# Nanobody recognition of a YbaB/EbfC family protein

The target was a YbaB/EbfC family DNA-binding protein from Nocardiaceae.

Target sequence: MAVSFEDPGQAADQLANWAEDLQRKAQRYQGLHGRMAGLTVTETSDDNRVTVTVDNTGVPTDIRLAEQTRGMDPSAVAAELMSCLRKAQATLRREVTSMVQDTVGDDDAGAAIINQYAERFPNPEEAQEDSDKPKGPVDEDEYYRRDSWLQ

Starting nanobody, numbered sequentially along the chain: EVQLQASGGGLVQAGGSLRLSCAASGRTENIYVTAWFRQAPGKEREFVTAIRWSDGSTSYTDSVKGRFTISRDNAKNTVYLEMNSLKPEDTAVYYCATSGTVISPGNPGEEAYDYWGQGTQVTVSS

Predicted complex (target, then binder):
């Protein structure tokens, strides 16, 4: 914004207003950063057999198995755990989207954050749709970067 | 750091209605889910209903579905429980609780809730 200096008192008022607006914007983003950094998500499978907690980066920090899992095949438990983890990551994505929109509205920096989470944590239906396609190289770091870090 | 004040309880005849309030104060920016629990005399505290603040999604225990409605007022940092068609078995102390983490509204474990109100008595006479 260009500032006009036709009157020294008016120019000082315009600079003060501009500084206050910048400070308010900075405070909103600082608040958003704090809320995102503390965000954790806990999801539970449909039967309450598996519970997964992820941090704001989508990393699992807690996994609980209920007594009902004692009679399940280990592969079935693992599958339910992975499904629950993907649900938790999808919920994290939704919560970040809501948090950004509520805190900073529809600006370009907010949209970039939302898009980063959307690319890192596709919803379970998107991941399932890709299961029929041939996979590329099995380099875990390359696969993870493509899905999580480069966005 | 979050304080919860539950209110609105009282004595009511079966078939009547009450509205409970849970007002939050302090560091309310990190409240993600608010729930109502209830404890009848001599029984364990049980989950009633919860609401997620971000999207308004709700869950209800089966015995209150269709009769109770949870809602939120973000401007007042307050959650309401509208109880209709009250029955004598609804008699209990009703507690509100909040989670500082995002949990499923259908996850009723008490350890998921960080802050608890003092409770408000609801008594439903025959």
């Amino acid at each position: 914004m260009a500032v006009s200096f036709e009157d020294p008192g008016q120019a000082a008022d315009q600079l003060a207003n501009w500084a206050e607006d910048l400070q308010r914007k900075a405070q909103r983003y600082q608040g958003l950063h704090g809320r995102m950094a503390g965000l954790t998500v806990t999801e539970t499978s449909d039967d309450n057999r598996v519970t997964v907690t992820v941090d704001n980066t989508g990393v699992p920090t807690d996994i609980r198995l209920a007594e009902q899992t004692r009679g399940m095949d280990p592969s079935a438990v693992a599958a339910e755990l992975m499904s629950c983890l993907r649900k938790a990551q999808a919920t994290l994505r939704r919560e970040v989207t809501s948090m950004v929109q509520d805190t900073v509205g529809d600006d370009d920096a907010g949209a970039a954050i939302i898009n980063q989470y959307a690319e890192r944590f596709p919803n379970p239906e998107e991941a399932q749709e890709d299961s029929d396609k041939p996979k590329g190289p099995v380099d875990e770091d390359e696969y993870y970067r493509r899905d999580s870090w480069l966005q | 750091e979050v304080q919860l004040q539950a209110s609105g309880g009282g004595l009511v005849q079966a078939g009547g209605s009450l509205r409970l309030s849970c007002a939050a104060s302090g560091r309310t920016e990190n409240i993600y889910v608010t729930a109502w629990f209830r404890q009848a005399p001599g029984k364990e505290r049980e989950f009633v209903t919860a609401i997620r603040w971000s999207d308004g999604s709700t869950s209800y225990t089966d015995s209150v579905k269709g009769r109770f409605t949870i809602s939120r007022d973000n401007a007042k940092n307050t959650v309401y429980l509208e109880m209709n068609s009250l029955k004598p078995e609804d008699t209990a102390v009703y507690y509100c609780a909040t989670s500082g983490t995002v949990i499923s509204p259908g996850n009723p474990g008490e350890e998921a809730y960080d802050y608890w109100g003092q409770g408000t008595q609801v008594t439903v006479s025959s």

All structures and outcomes came from comparing computed models of the complex, and none was measured.

## CDR3 along the target strand

The first variant changed N to I at position 107, in the binder's CDR3, where asparagine had only grazed target T44. In the models it bound far more favorably than the starting design, and it became the parent. I107 packed against T44, probably offering a better nonpolar partner for the threonine's methyl group. Elsewhere, binder E29 gained a backbone hydrogen bond to target R35 and binder S104 settled against target E43, while binder R52 lost its salt bridge to target E95.

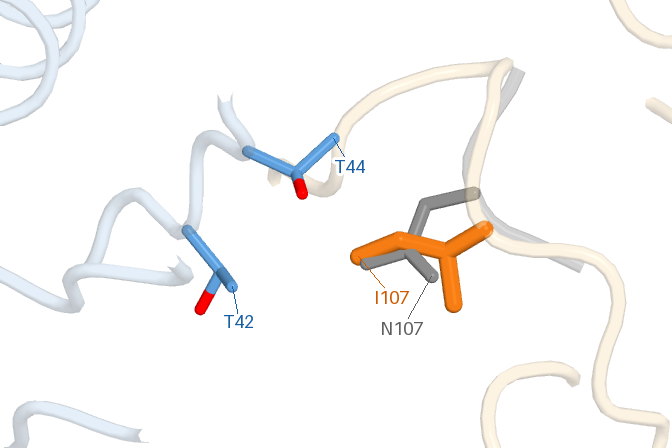
N to I at position 107 beside target T42 and T44, with the old side chain gray, the new one orange and target residues blue. In every panel, a dashed line is a polar contact in that particular model; only those that persist from model to model count as bonds in the text.

The next variant combined T to Q at position 101 with G to R at position 106, where the old residues had brushed target T40 and N48, respectively. Predicted affinity rose, and both substitutions were kept. In a shifted pose, R106 lay against target T44 and D46 and hydrogen-bonded to N48 and the backbone of S45 and D46, despite the like charge of target K87 nearby. Q101 still only skimmed T40. The added contacts may have helped, but neither substitution was isolated.

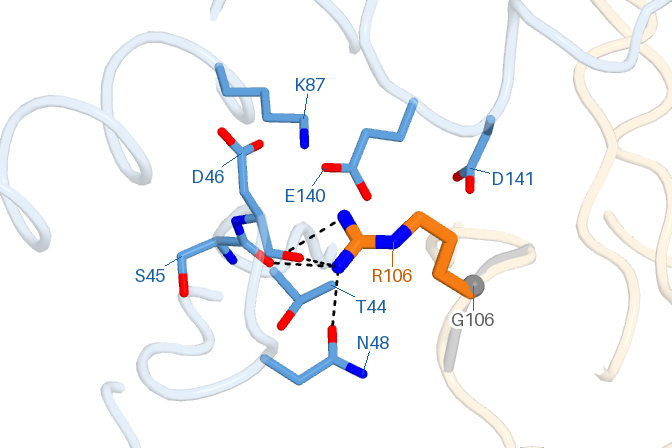
G to R at position 106, with target T44, S45, D46, N48 and K87.

Q to M at position 101 was then paired with R to G at position 106, replacing the light contact with target T40 and the arginine that reached the D46 loop. Modelled binding was far worse, and the parent was retained. The pose moved, leaving M101 and G106 in marginal contact with target T40 and N48. A looser hold on the loop, the loss of glutamine or both could have been responsible.

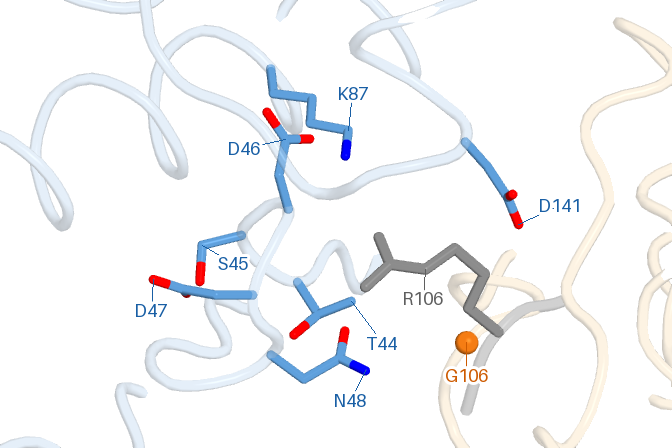
R to G at position 106, with target T44 through N48 and K87.

## The helix face and the CDR3 contacts

Another variant carried R to L at position 52, in CDR2, and A to G at position 112. In the current parent, R52 formed salt bridges with target E43 and E95 but lay near target R94, while A112 had no steady contact. The variant was predicted to gain affinity and became the parent.

L52 scarcely reached E95, and G112 made no lasting contact. Binder S104 gained a hydrogen bond to target E43, I107 packed against that glutamate, and binder E111 formed a salt bridge with target R64, although R106 lost a hydrogen bond to N48. Relief of repulsion near R94 or a more adaptable CDR3 may have outweighed the lost salt bridges.

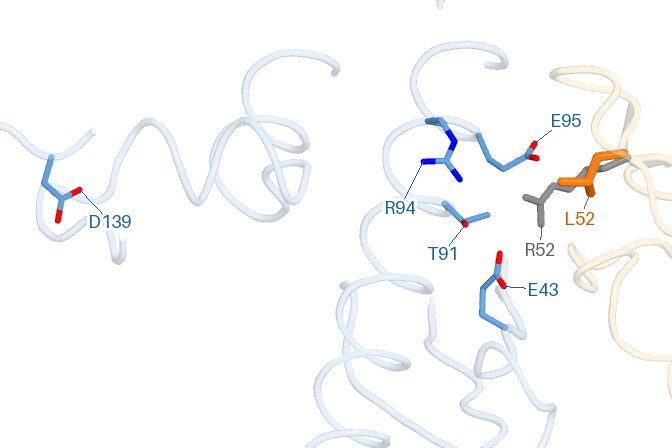
R to L at position 52, with target E43, T91, R94 and E95.

Q to K at position 101 was tried with R to G at position 106. By now Q101 rested on target T40 and hydrogen-bonded to its side chain and to the backbone of G38 and T40, while R106 bonded to the target backbone from T44 to D46. This binder was predicted to underperform the parent by a wide margin. K101 hardly met T40, and G106 kept only a backbone hydrogen bond to target N48, suggesting that the loop had loosened at both sites.

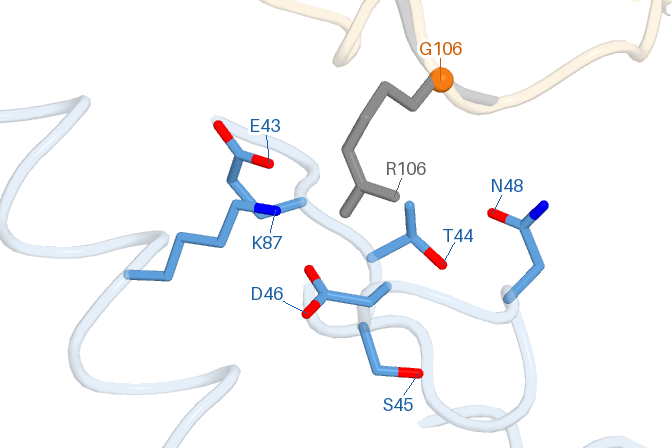
R to G at position 106, with target E43 through D46, N48 and K87.

Q to K at position 101 was also combined with I to N at position 107, altering the glutamine at target G38 and T40 and the isoleucine lying across target T42, E43 and T44. The modelled complex was far less favorable than the parent's. No reliable pose emerged, so the loss of hydrogen bonds and nonpolar packing could only be inferred.

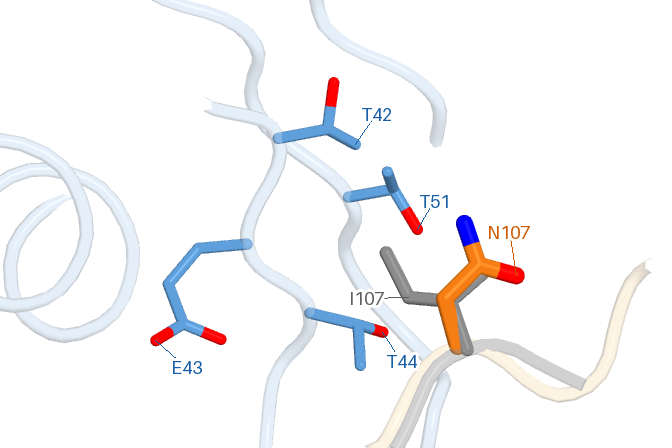
I to N at position 107, with target T42, E43, T44 and T51.

A single substitution, Q to L at position 101, replaced the amide that bonded to target G38 and T40. Predicted affinity fell, and the parent stood. L101 made only glancing contact with T40. Leucine has similar bulk but no polar side-chain group, so the hydrogen bonds were the likely source of glutamine's advantage.

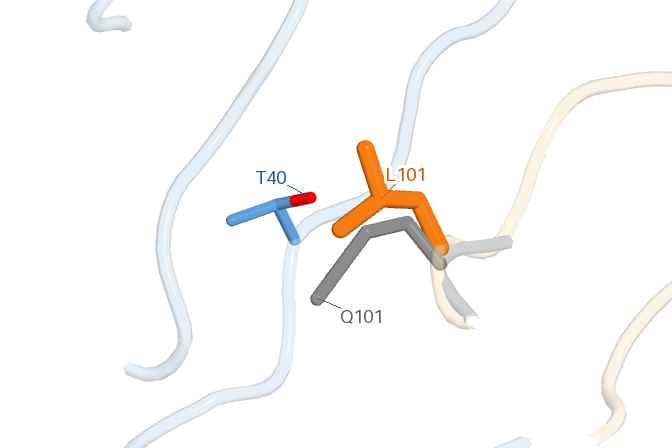
Q to L at position 101, with target T40.

## Around E95 and the adjacent strand

E to D at position 29 was introduced with S to D at position 54. Binder E29 had made a backbone hydrogen bond to target R35, and S54 had hydrogen-bonded to target E95. Computed binding was far worse, and the variant was discarded. The binder could not be placed with confidence. D54 may have been repelled by E95, although a contribution from position 29 could not be excluded.

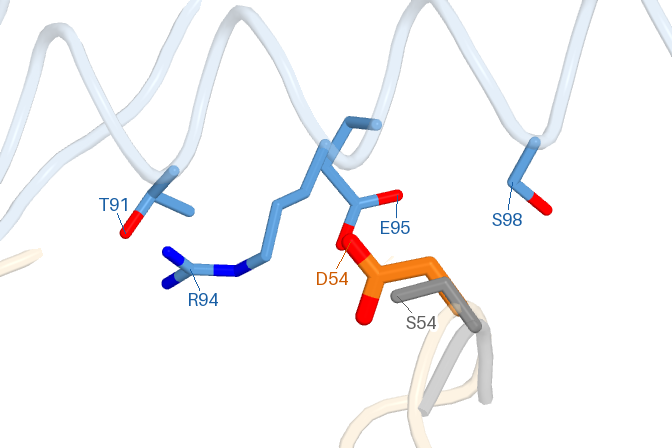
S to D at position 54, overlaid on the parent's pose, with target T91, R94, E95 and S98.

S to G at position 54 and I to S at position 107 replaced the hydroxyl bonded to target E95 and the side chain covering target T42 to T44. This variant was expected to bind far more weakly than the parent. The pose shifted, with G54 making a backbone hydrogen bond to target S98 and S107 bonding to T44. Binder R106 gained a salt bridge to target E43 but lost its hold on T44 and S45, and binder D55 made a backbone hydrogen bond to E95 while approaching its like charge. The new polar contacts apparently did not make up for those displaced.

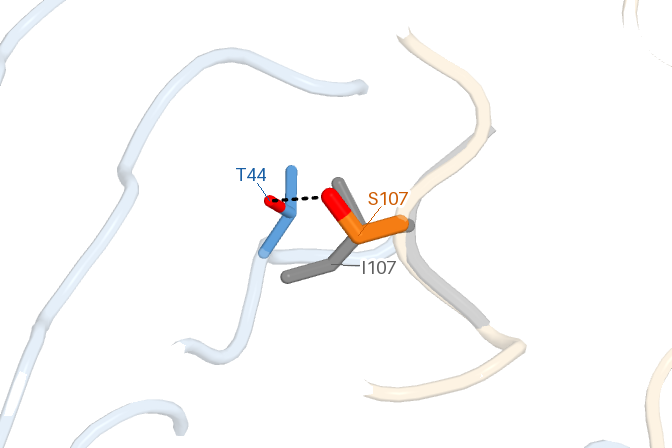
I to S at position 107, with target T44.

V to N at position 102 changed a residue that paired its backbone with that of target T40 and T42 and nestled against V41 and E95. The binder fell far short of the parent in predicted binding, and its pose was uncertain. Asparagine lacks valine's nonpolar surface and its preference for an extended backbone, either of which could have supported the pairing.

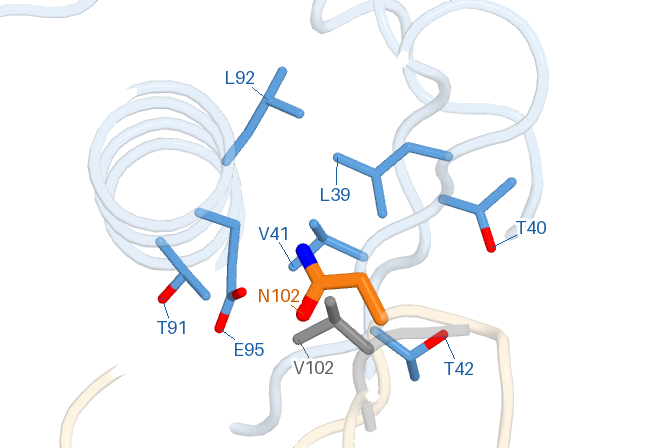
V to N at position 102, overlaid on the parent's pose, with target T40, V41, T42 and E95.

S to Q at position 54 came with I to L at position 103. The serine had bonded to target E95, and the isoleucine had just reached target T42. In the models this variant bound less favorably than the parent. Q54 leaned on target E95 and S98 without the hydrogen bond, L103 remained peripheral, and binder I107 lost its packing on target E43. Either lost contact might have explained the decline.

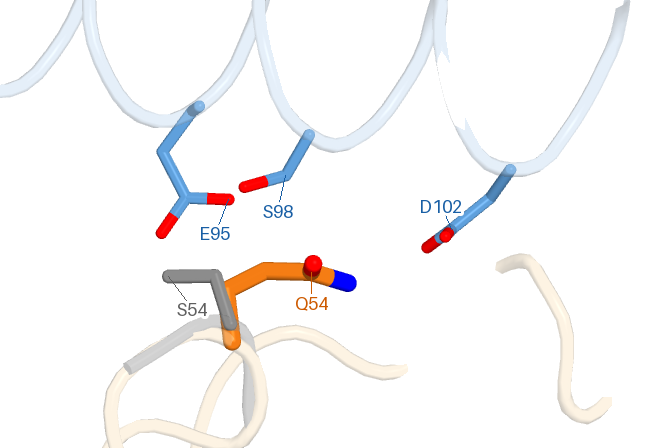
S to Q at position 54, with target E95, S98 and D102.

Q to M at position 101 and V to E at position 102 altered the neighbors that held the target from G38 to T42. Predicted affinity dropped steeply, and no dependable pose was found. Methionine could not supply the amide's hydrogen bonds, and glutamate would probably have put a negative charge against target V41 and E95.

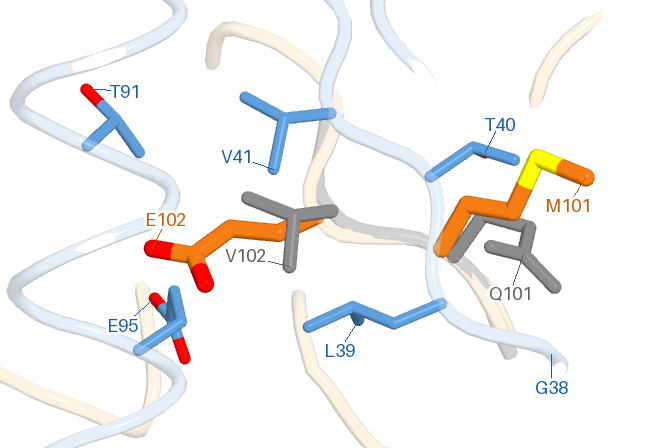
Q to M at position 101 and V to E at position 102, overlaid on the parent's pose, with target G38 through V41 and E95.

## The D46 loop and the paired backbone

R to N at position 106 shortened the residue that packed against target T44 and D46 and bonded to the backbone there. Modelled binding was essentially unaffected, and the parent was kept. N106 retained only the backbone hydrogen bond to target N48. Arginine's extensive contacts thus seemed to bring little net benefit, perhaps because they were offset by repulsion from target K87 and the cost of ordering a long side chain.

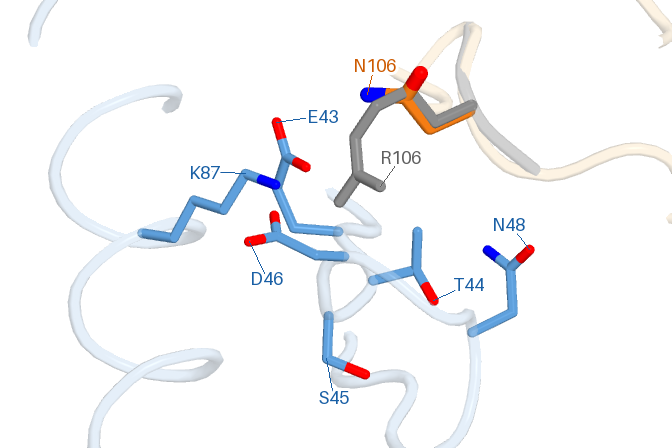
R to N at position 106, with target E43 through D46, N48 and K87.

S to R at position 104 was combined with P to I at position 108. S104 had paired with the backbone of target T42 and both packed against and hydrogen-bonded to E43, while P108 had lightly touched target N48. The variant was predicted to lose a great deal of affinity, and its placement was unresolved. Arginine may have been too large despite the nearby acid, or removing proline may have changed the loop's shape.

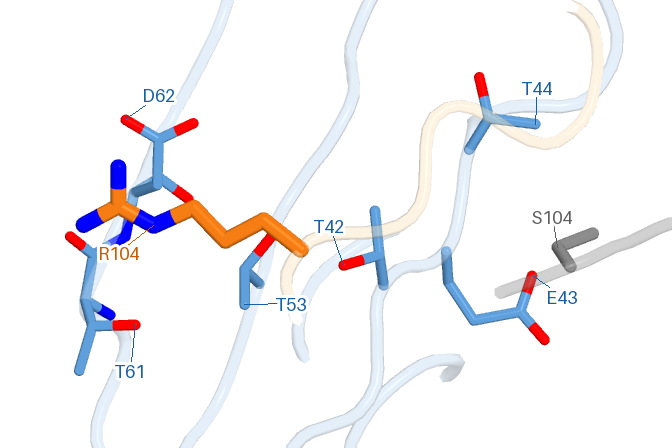
S to R at position 104, overlaid on the parent's pose, with target T42, E43 and T44.

V to G at position 102 removed the side chain that sat against target V41 and E95. This binder greatly underperformed the parent in the predictions and had no trustworthy pose. Glycine can still form backbone hydrogen bonds, so valine probably contributed packing, conformational restraint or both, consistent with the asparagine result.

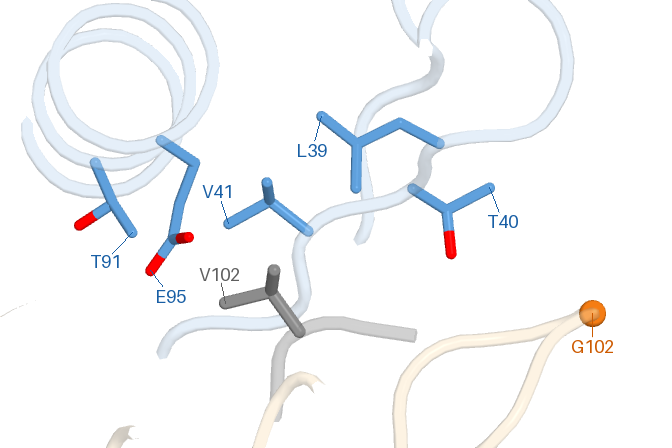
V to G at position 102, overlaid on the parent's pose, with target L39, T40, V41, T91 and E95.

S to I at position 104 and I to V at position 107 changed residues that together contacted target T42, E43 and T44. The computed complex was far less favorable than the parent's, with no pose firm enough to interpret. Position 104 had traded its hydroxyl for bulk and position 107 had lost reach, and either could have disturbed the fit along the strand.

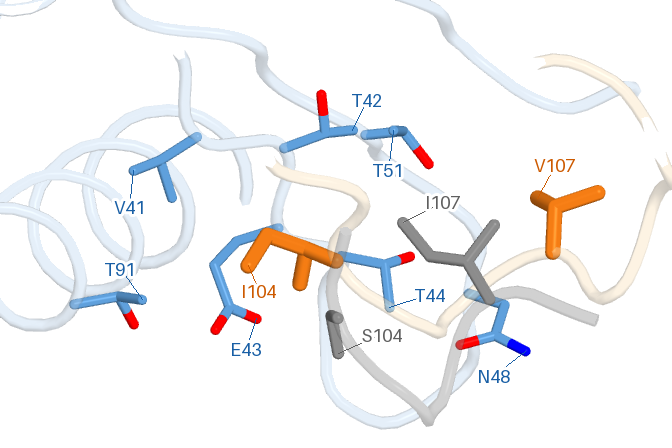
S to I at position 104 and I to V at position 107, overlaid on the parent's pose, with target V41 through T44.

## CDR1 beside L39 and M99

Y to R at position 32 replaced an aromatic ring that lay on target L39 and M99. Predicted affinity stayed about level, and tyrosine was retained. R32 formed a salt bridge with target E95 but approached the positive charge of target R35, apparently an even exchange for the nonpolar packing.

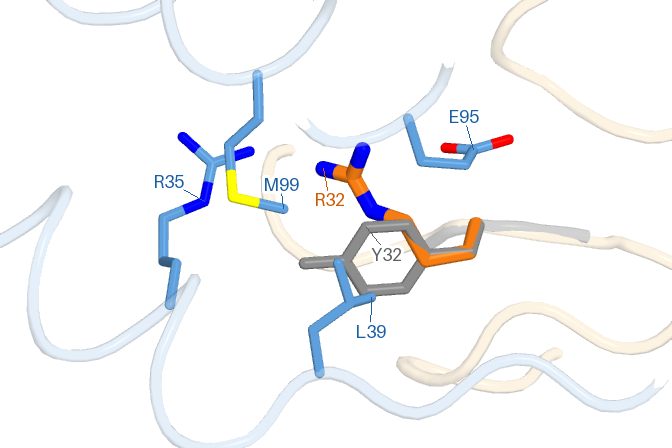
Y to R at position 32, with target R35, L39, E95 and M99.

## The whole interface

The best design carried R to L at position 52, T to Q at 101, G to R at 106, N to I at 107 and A to G at 112. It had a confidently modelled interface and was predicted to bind far better than the starting nanobody.

Final sequence: EVQLQASGGGLVQAGGSLRLSCAASGRTENIYVTAWFRQAPGKEREFVTAILWSDGSTSYTDSVKGRFTISRDNAKNTVYLEMNSLKPEDTAVYYCATSGQVISPRIPGEEGYDYWGQGTQVTVSS

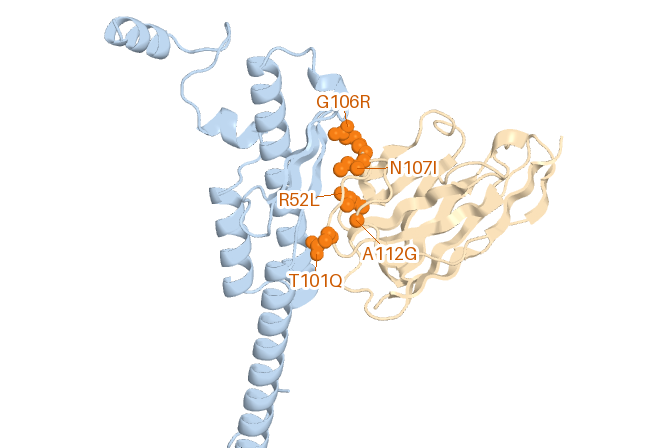
The final complex, with the target pale blue, the binder pale orange and the side chains that differ from the start as orange spheres.

The predictions favored a CDR3 that paired its backbone with target T40 and T42. Single substitutions gave the clearest support to a hydrogen-bonding glutamine at binder position 101, a compact, branched valine at 102 and a nonpolar isoleucine at 107. Paired substitutions suggested, less firmly, small hydroxyl side chains at 54 and 104, facing target E95 and E43, and leucine over arginine at 52. Position 106 accepted arginine or asparagine, and position 32 tyrosine or arginine. Binder D55 and E111 supplied salt bridges to target R94 and R64 but were never varied.

The predictions disfavored leucine at 101 and polar residues or glycine at 102. With the caution due to paired changes, they also argued against lysine or methionine at 101, bulk at 104, glycine at 106, smaller or polar residues at 107, and an acid at 54 beside target E95.